# Fitting a minibinder to a leucine patch with an acidic rim

The binding site on the S23 ribosomal protein from Cyanobacteriota combines two kinds of chemistry. Leucines and tyrosines form a nonpolar patch, while aspartate and glutamate side chains line its rim. A binder has to cover the patch without stranding those charges away from water or a partner.

Target sequence: MTEFRNIPEWEKAHELIVAVYQVTGDFPDDELLGLTQQIRLAAAAIPIKIAQGCDRDDREAQLDFLQLAKDAAIEVEYYLLLCYELELLQSSSYDRVVSDVVEVKELLTNKIDKLSRNF

Starting minibinder, 73 residues: SEEEDRRLLREIAAKMFEAIERGEFEGLSARETYMQFEREIKKAGLLDTELGQKAVIDFAIAYVLWRRAKAAQ

In silico complex, binder last:
């Protein structure tokens, strides 16, 4: 099977998806196709892009996919802020999930920096 | 048509913001106000479309910015 399942950034991104589904699961049913759908799609893109990068042989493609994963994490962070500002998320839920997003962003940033320097 | 959908979405957003600025939603929470916009998009049959979802995001951003500007006054 692919090696991405043992990568820290992938593992944390997978945990983030679970957290996003949990907190958005409390949203009204008629919100399911609005902000809920957008944040879930962005969250799912993170581990998918990491896995795609792991399958590449060339460093530039690996960096491109990691940047796409980081862009998706930034999207999740922004959508969480919108949900909080619109009172769809309570402060405690927002703080918890944003902390997970920040960790994902840090892991991705460190990986991108490391991979860029070694080229 | 796609152009007719865009026109309808702009009209819904414009009418909603006009009502917000007149104070028609001051008795409601931000959540309730936002959800009313989603319901209007759903009534139009557009909530599950790319254009409708873009309109929802655009409204959410504009409304949050409007609320921040209002609070700063």
């Amino acid at each position: 099977m692919t090696e991405f399942r043992n990568i820290p950034e992938w593992e944390k991104a997978h945990e983030l998806i679970v957290a996003v589904y949990q907190v958005t699961g409390d949203f009204p049913d008629d919100e399911l196709l609005g902000l809920t759908q957008q944040i879930r799609l962005a969250a799912a893109a993170i581990p998918i892009k990491i896995a795609q990068g792991c399958d590449r042989d060339d460093r530039e493609a690996q960096l491109d996919f990691l940047q796409l994963a980081k862009d998706a994490a930034i999207e999740v962070e922004y959508y969480l802020l919108l949900c909080y500002e619109l009172e769809l998320l309570q402060s405690s839920s927002y703080d918890r999930v944003v902390s997970d997003v920040v960790e994902v962003k840090e892991l991705l940033t460190n990986k991108i920096d490391k991979l860029s320097r070694n080229f | 048509s796609e152009e007719e959908d865009r026109r309808l979405l702009r009209e819904i957003a414009a009418k909603m913001f006009e009502a917000i600025e007149r104070g028609e939603f001051e008795g409601l929470s931000a959540r309730e106000t936002y959800m009313q916009f989603e319901r209007e998009i759903k009534k139009a049959g557009l909530l599950d479309t790319e254009l409708g979802q873009k309109a929802v995001i655009d409204f959410a951003i504009a409304y949050v910015l409007w609320r921040r500007a209002k609070a700063a006054q």

All structures and outcomes here were computed rather than measured, with each edit's effect inferred from how a structure prediction model rated the interface.

In the starting model, binder helices 2 and 3 lay against the target. The binder's Tyr34, Ile57, Ile61, Tyr63 and Val64 covered the nonpolar patch, and its Arg68 formed a salt bridge with target Glu85. Each mutant was made from the best design so far and compared with it, and edits were carried forward only where stated.

## Helix 3 on the leucine patch

I57L left predicted affinity about the same. Binder Ile57 had rested against target Leu35, Gln38 and Tyr79, whereas leucine kept only Tyr79. The backbone of binder Gln53 gained a hydrogen bond to target Gln38, which may have offset the lost packing.

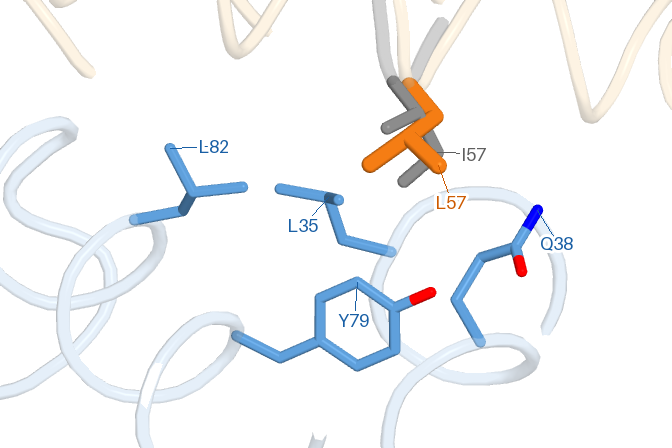
I57L is shown with target Leu35, Gln38, Tyr79 and Leu82, with the old side chain gray, the new one orange and target residues blue. In every panel, a dashed line is a polar contact in that particular model; the text follows the consensus of the predictions, so the two can differ.

Y63H made a poorer predicted binder. Binder Tyr63 had leaned on target Leu86, and the smaller, more polar histidine probably covered a leucine less well. The mutant could not be placed with confidence, so its contacts offered no check on that idea.

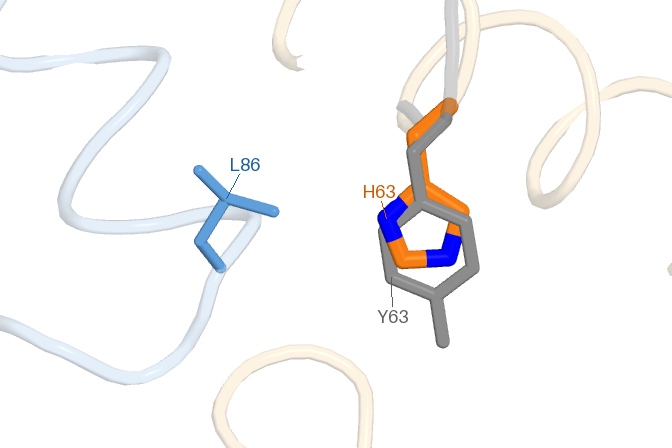
Y63H is shown beside target Leu86.

## Around target Glu31, and out on binder helix 1

With E38I, predicted affinity was higher, and the edit was carried forward. Binder Glu38, in helix 2, had held a negative charge close to target Glu31. Isoleucine instead packed against target Glu31 and Leu32. Trading repulsion for nonpolar contact likely explained the gain, although several neighboring contacts also shifted.

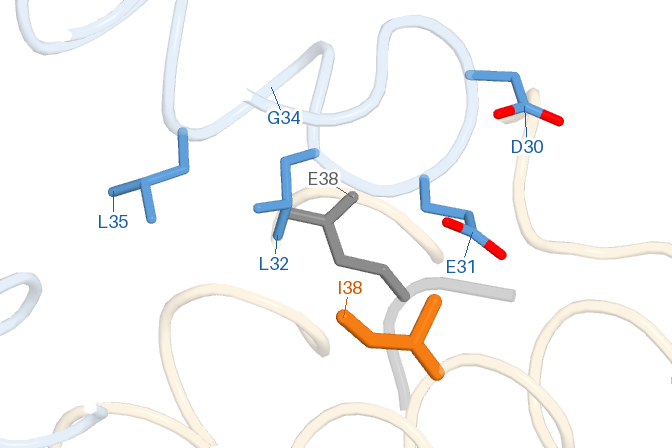
E38I is shown with target Asp30, Glu31, Leu32, Gly34 and Leu35.

R10E made no appreciable difference to predicted affinity. Neither arginine nor glutamate at this position in binder helix 1 kept in touch with the target, which probably explains why a full charge reversal was tolerated.

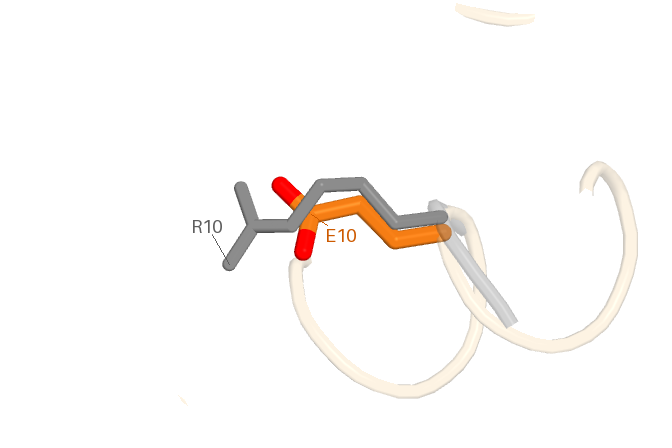
R10E is shown with no target residue near enough to draw.

V56I gave a better predicted binder and joined E38I in the best design so far. In binder helix 3, Val56 had grazed target Glu31 and Leu32, and isoleucine only brushed Gly34. Such light contact did not explain the gain. The larger side chain may have adjusted how the binder sat, since its Ala30 and Tyr34 gained hydrogen bonds to target Glu87 and Glu31, respectively, while other contacts were lost.

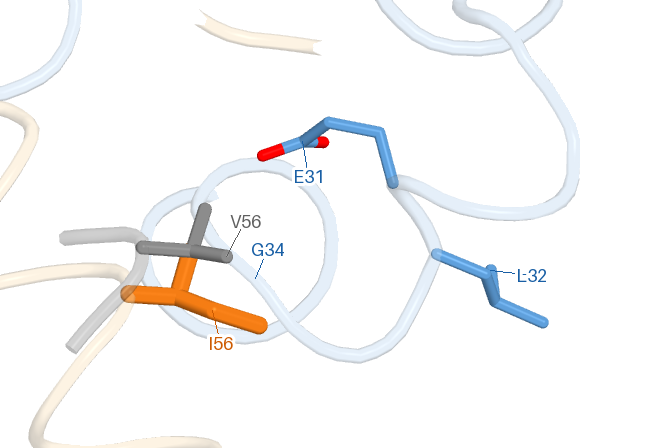
V56I is shown with target Glu31, Leu32 and Gly34.

## Helix 2 against the target's loops

R31Y lowered predicted affinity. Like binder Arg31, tyrosine lay against target Pro28, Glu87 and Leu88 and made a backbone hydrogen bond with Leu86, and it added another to Glu87. However, binder Tyr34 lost contact with target Leu35, and binder Met35 with target Asp30. The rigid ring may have been accommodated at its neighbors' expense.

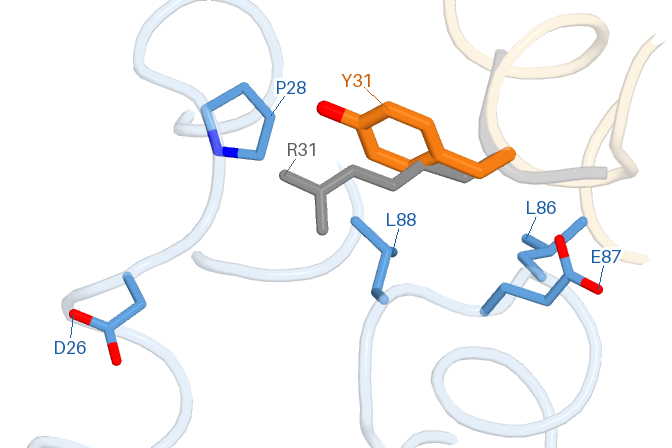
R31Y is shown with target Asp26, Pro28, Leu86, Glu87 and Leu88.

R31K was about even with the best design so far in predicted affinity, so Arg31 stayed. Lysine reproduced the packing and the backbone hydrogen bond, suggesting that either long, flexible, positive side chain suited this spot.

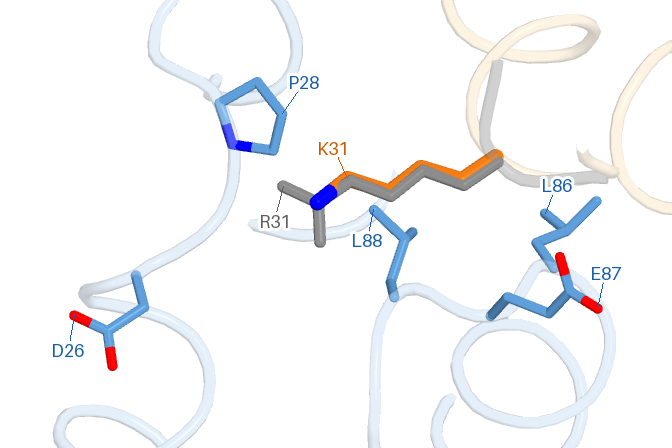
R31K is shown with target Asp26, Pro28, Leu86, Glu87 and Leu88.

## The binder's connecting loop and helix 3

D48V made a far poorer predicted binder. Asp48, in the binder's loop, had only skimmed target Leu33, and the mutant had no reliable modelled placement. So slight a contact could not account for the drop. Perhaps the loop needed a polar residue or was distorted by valine's branching near the backbone.

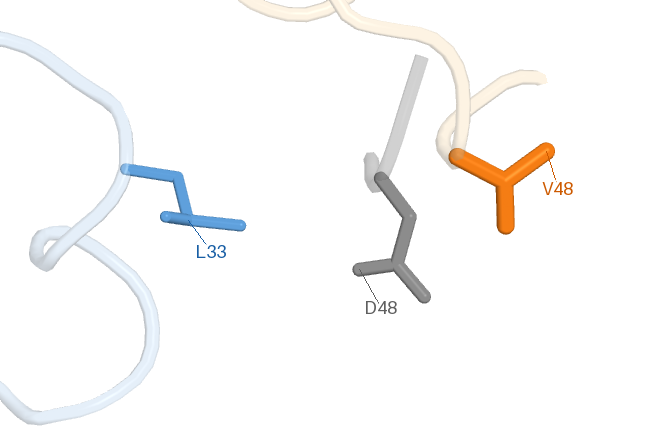
D48V is shown laid onto the earlier design's pose, beside target Leu33.

Predicted affinity was lower with I56E. Where binder Ile56 had hardly reached the target, glutamate contacted Leu32, Gly34 and Leu35 and hydrogen bonded to the backbone of Gly34 and Leu35. Binder Tyr34, meanwhile, lost its hold on target Glu31. Burying a carboxylate near an acidic loop probably cost more than the new contacts returned.

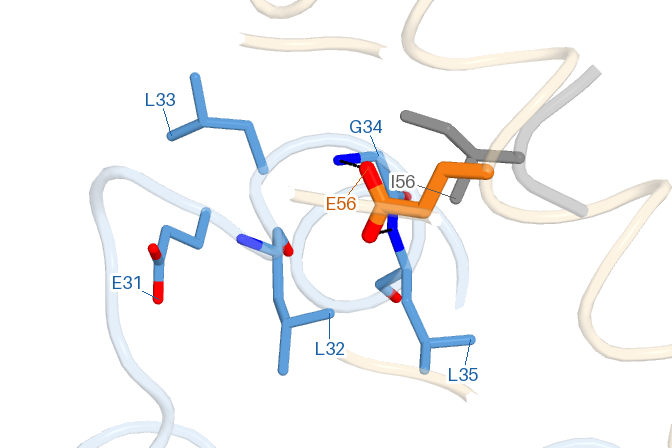
I56E is shown with the target stretch from Glu31 to Leu35.

Q53Y reduced predicted affinity. Binder Gln53 had touched target Leu33 and hydrogen bonded to Gln37. Tyrosine kept the packing but lost the bond, which suggested that the glutamine amide did work that a ring could not.

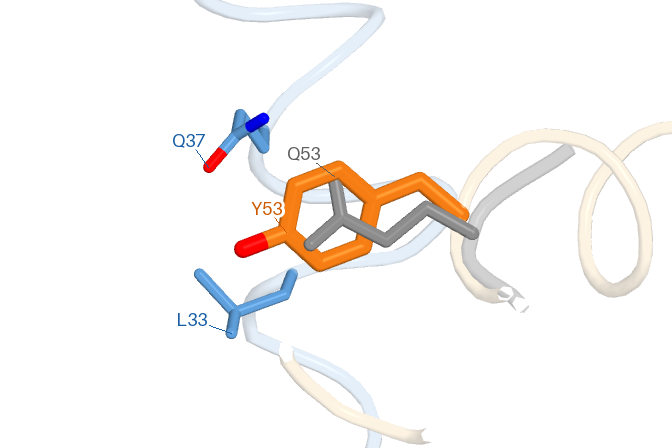
Q53Y is shown with target Leu33 and Gln37.

The V64H mutant was a poorer predicted binder. Binder Val64 had nestled among target Leu82, Glu85 and Leu86, but histidine lost Leu86. Binder Ile61 also parted from target Leu82, and the salt bridge from binder Arg68 to target Glu85 broke. A new hydrogen bond from binder Arg67 to the Glu85 backbone apparently did not compensate for a polar ring in this snug spot.

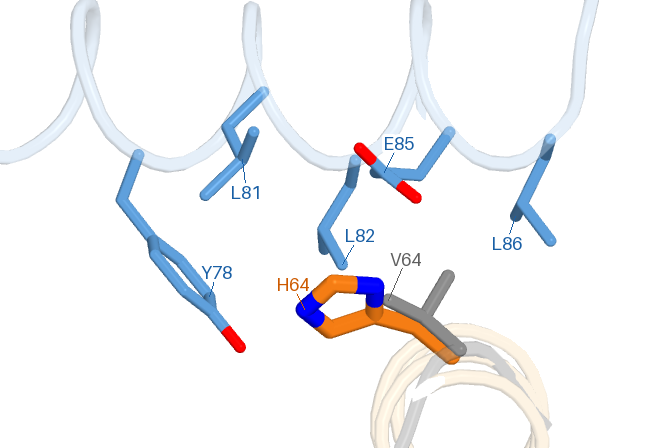
V64H is shown with target Tyr78, Leu81, Leu82, Glu85 and Leu86.

L47P sent predicted affinity far lower. Binder Leu47 had lightly touched target Asp30 and Leu33, whereas proline made no lasting contact. Target Leu33 now met binder Asp48 instead of Gln53. Proline restricts the backbone and lacks an amide hydrogen, so a reshaped loop was a plausible cause.

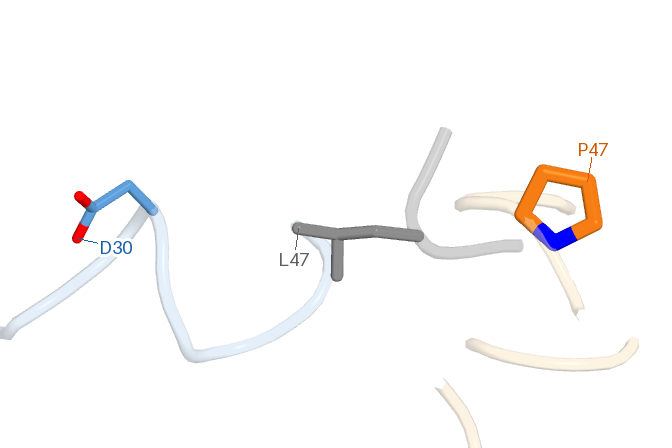
L47P is shown near target Asp30.

## Helix 2 and the loop along the acidic rim

T33V, D48R and A60G together raised predicted affinity, and all three were carried forward. Binder Arg48 formed a salt bridge with target Asp30, which binder Leu47 and Gln53 now also contacted. Binder position 33 had no stable contact before or after. In helix 3, Gly60 kept alanine's faint contact with target Leu82 and Leu86 but not Leu35. The salt bridge was an appealing explanation, but no mutant isolated any of these edits.

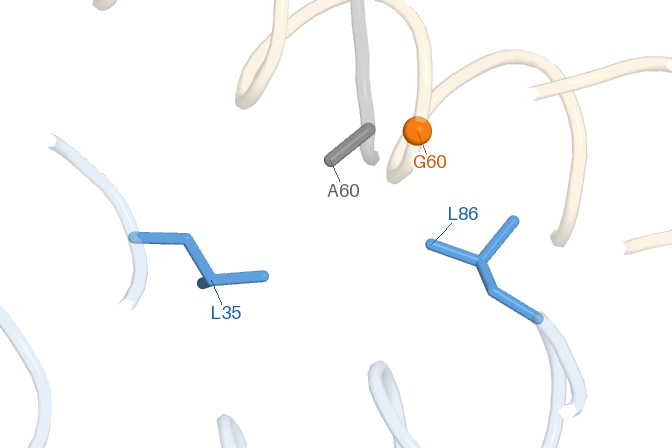
A60G is shown with target Leu35 and Leu86.

A30K, R31Y and Y34W together made a poorer predicted binder. Binder Lys30 gained a salt bridge to target Glu85 but gave up alanine's packing against Leu86, and Tyr31 lost the backbone hydrogen bond to that leucine. Binder Trp34 added contact with target Leu35, while binder Ile57 and Val64 lost target Gly34 and Leu82, respectively. Extra bulk on helix 2 may have displaced helix 3. R31Y had been unfavorable alone in an earlier design, but its share here was unknown.

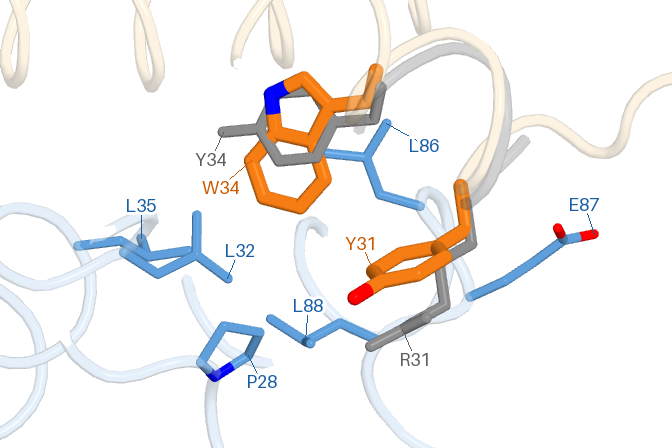
Y34W and R31Y are shown with target Pro28, Leu32, Leu35, Leu86, Glu87 and Leu88.

After R48K, predicted affinity was essentially unchanged, and the binder kept Arg48. Lysine preserved the salt bridge with target Asp30, consistent with either positive side chain serving there.

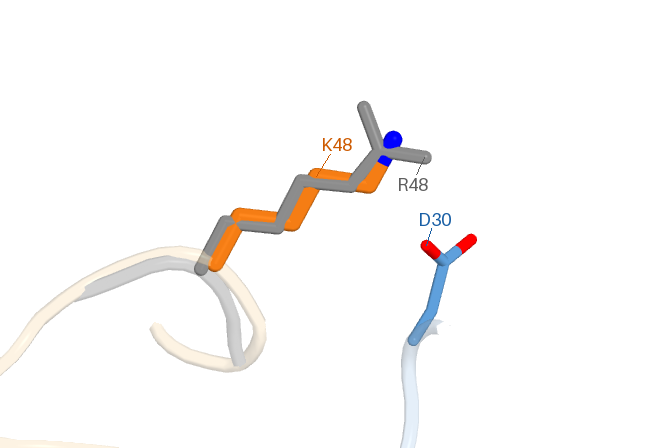
R48K is shown with target Asp30.

Combining Y34F, M35I and R48K lowered predicted affinity. Binder Phe34 kept tyrosine's contacts with target Leu32, Leu86 and Leu88. Binder Ile35, however, lost methionine's contact with target Glu31, and Lys48 now only grazed target Asp30. A looser hold on the acidic loop was a possible cause.

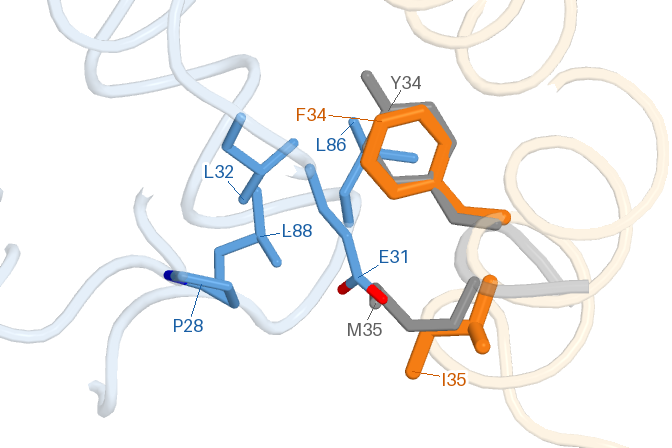
Y34F and M35I are shown with target Pro28, Glu31, Leu32, Leu86 and Leu88.

Y34F alone gave a comparable predicted binder, so Tyr34 stayed. The ring covered the same target leucines, and its hydroxyl seemed dispensable. Since Y34F and R48K were each neutral alone, the preceding loss pointed to M35I or to the edits acting in combination.

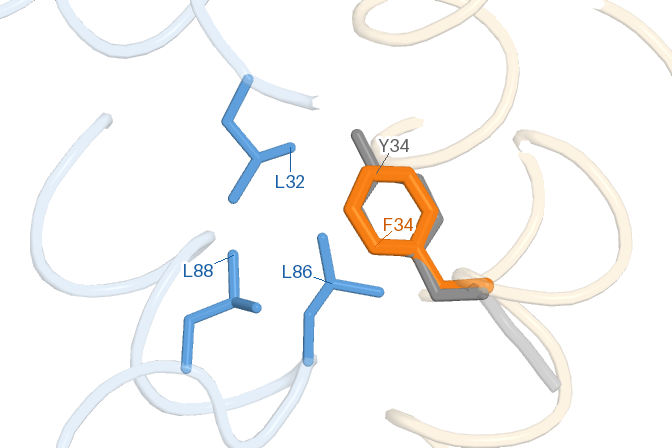
Y34F is shown with target Leu32, Leu86 and Leu88.

## The whole interface

The best design overall carried T33V, E38I, D48R, V56I and A60G. Its predicted affinity was far higher than that of the starting design, and its interface was modelled with confidence.

Final sequence: SEEEDRRLLREIAAKMFEAIERGEFEGLSAREVYMQFIREIKKAGLLRTELGQKAIIDFGIAYVLWRRAKAAQ

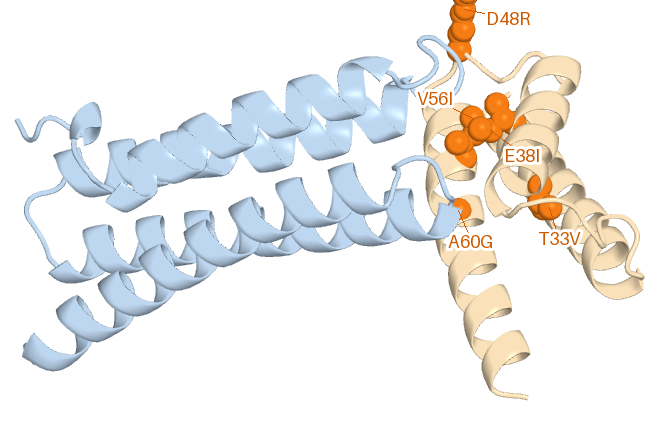
The final complex is shown with the target pale blue, the binder pale orange and side chains that differ from the start as orange spheres.

The predictions favored nonpolar cover for the target's leucine patch. On the binder, that meant tyrosine or phenylalanine at 34, isoleucines at 57 and 61, and a compact valine at 64, supported by Ile56 and Tyr63. Along the acidic rim, they favored a binder with nonpolar Ile38, flexible Met35, a hydrogen-bonding Gln53, and arginine or lysine at 31 and 48. Binder positions 48 and 68 supplied the salt bridges to target Asp30 and Glu85.

The predictions disfavored negative charge at binder positions 38 and 56, histidine at 63 or 64, tyrosine at 31 or 53, and especially Pro47 or Val48 in the loop. Overall, they favored matching each side chain to the local chemistry, and preserving the fit of its neighbors, over simply adding contacts.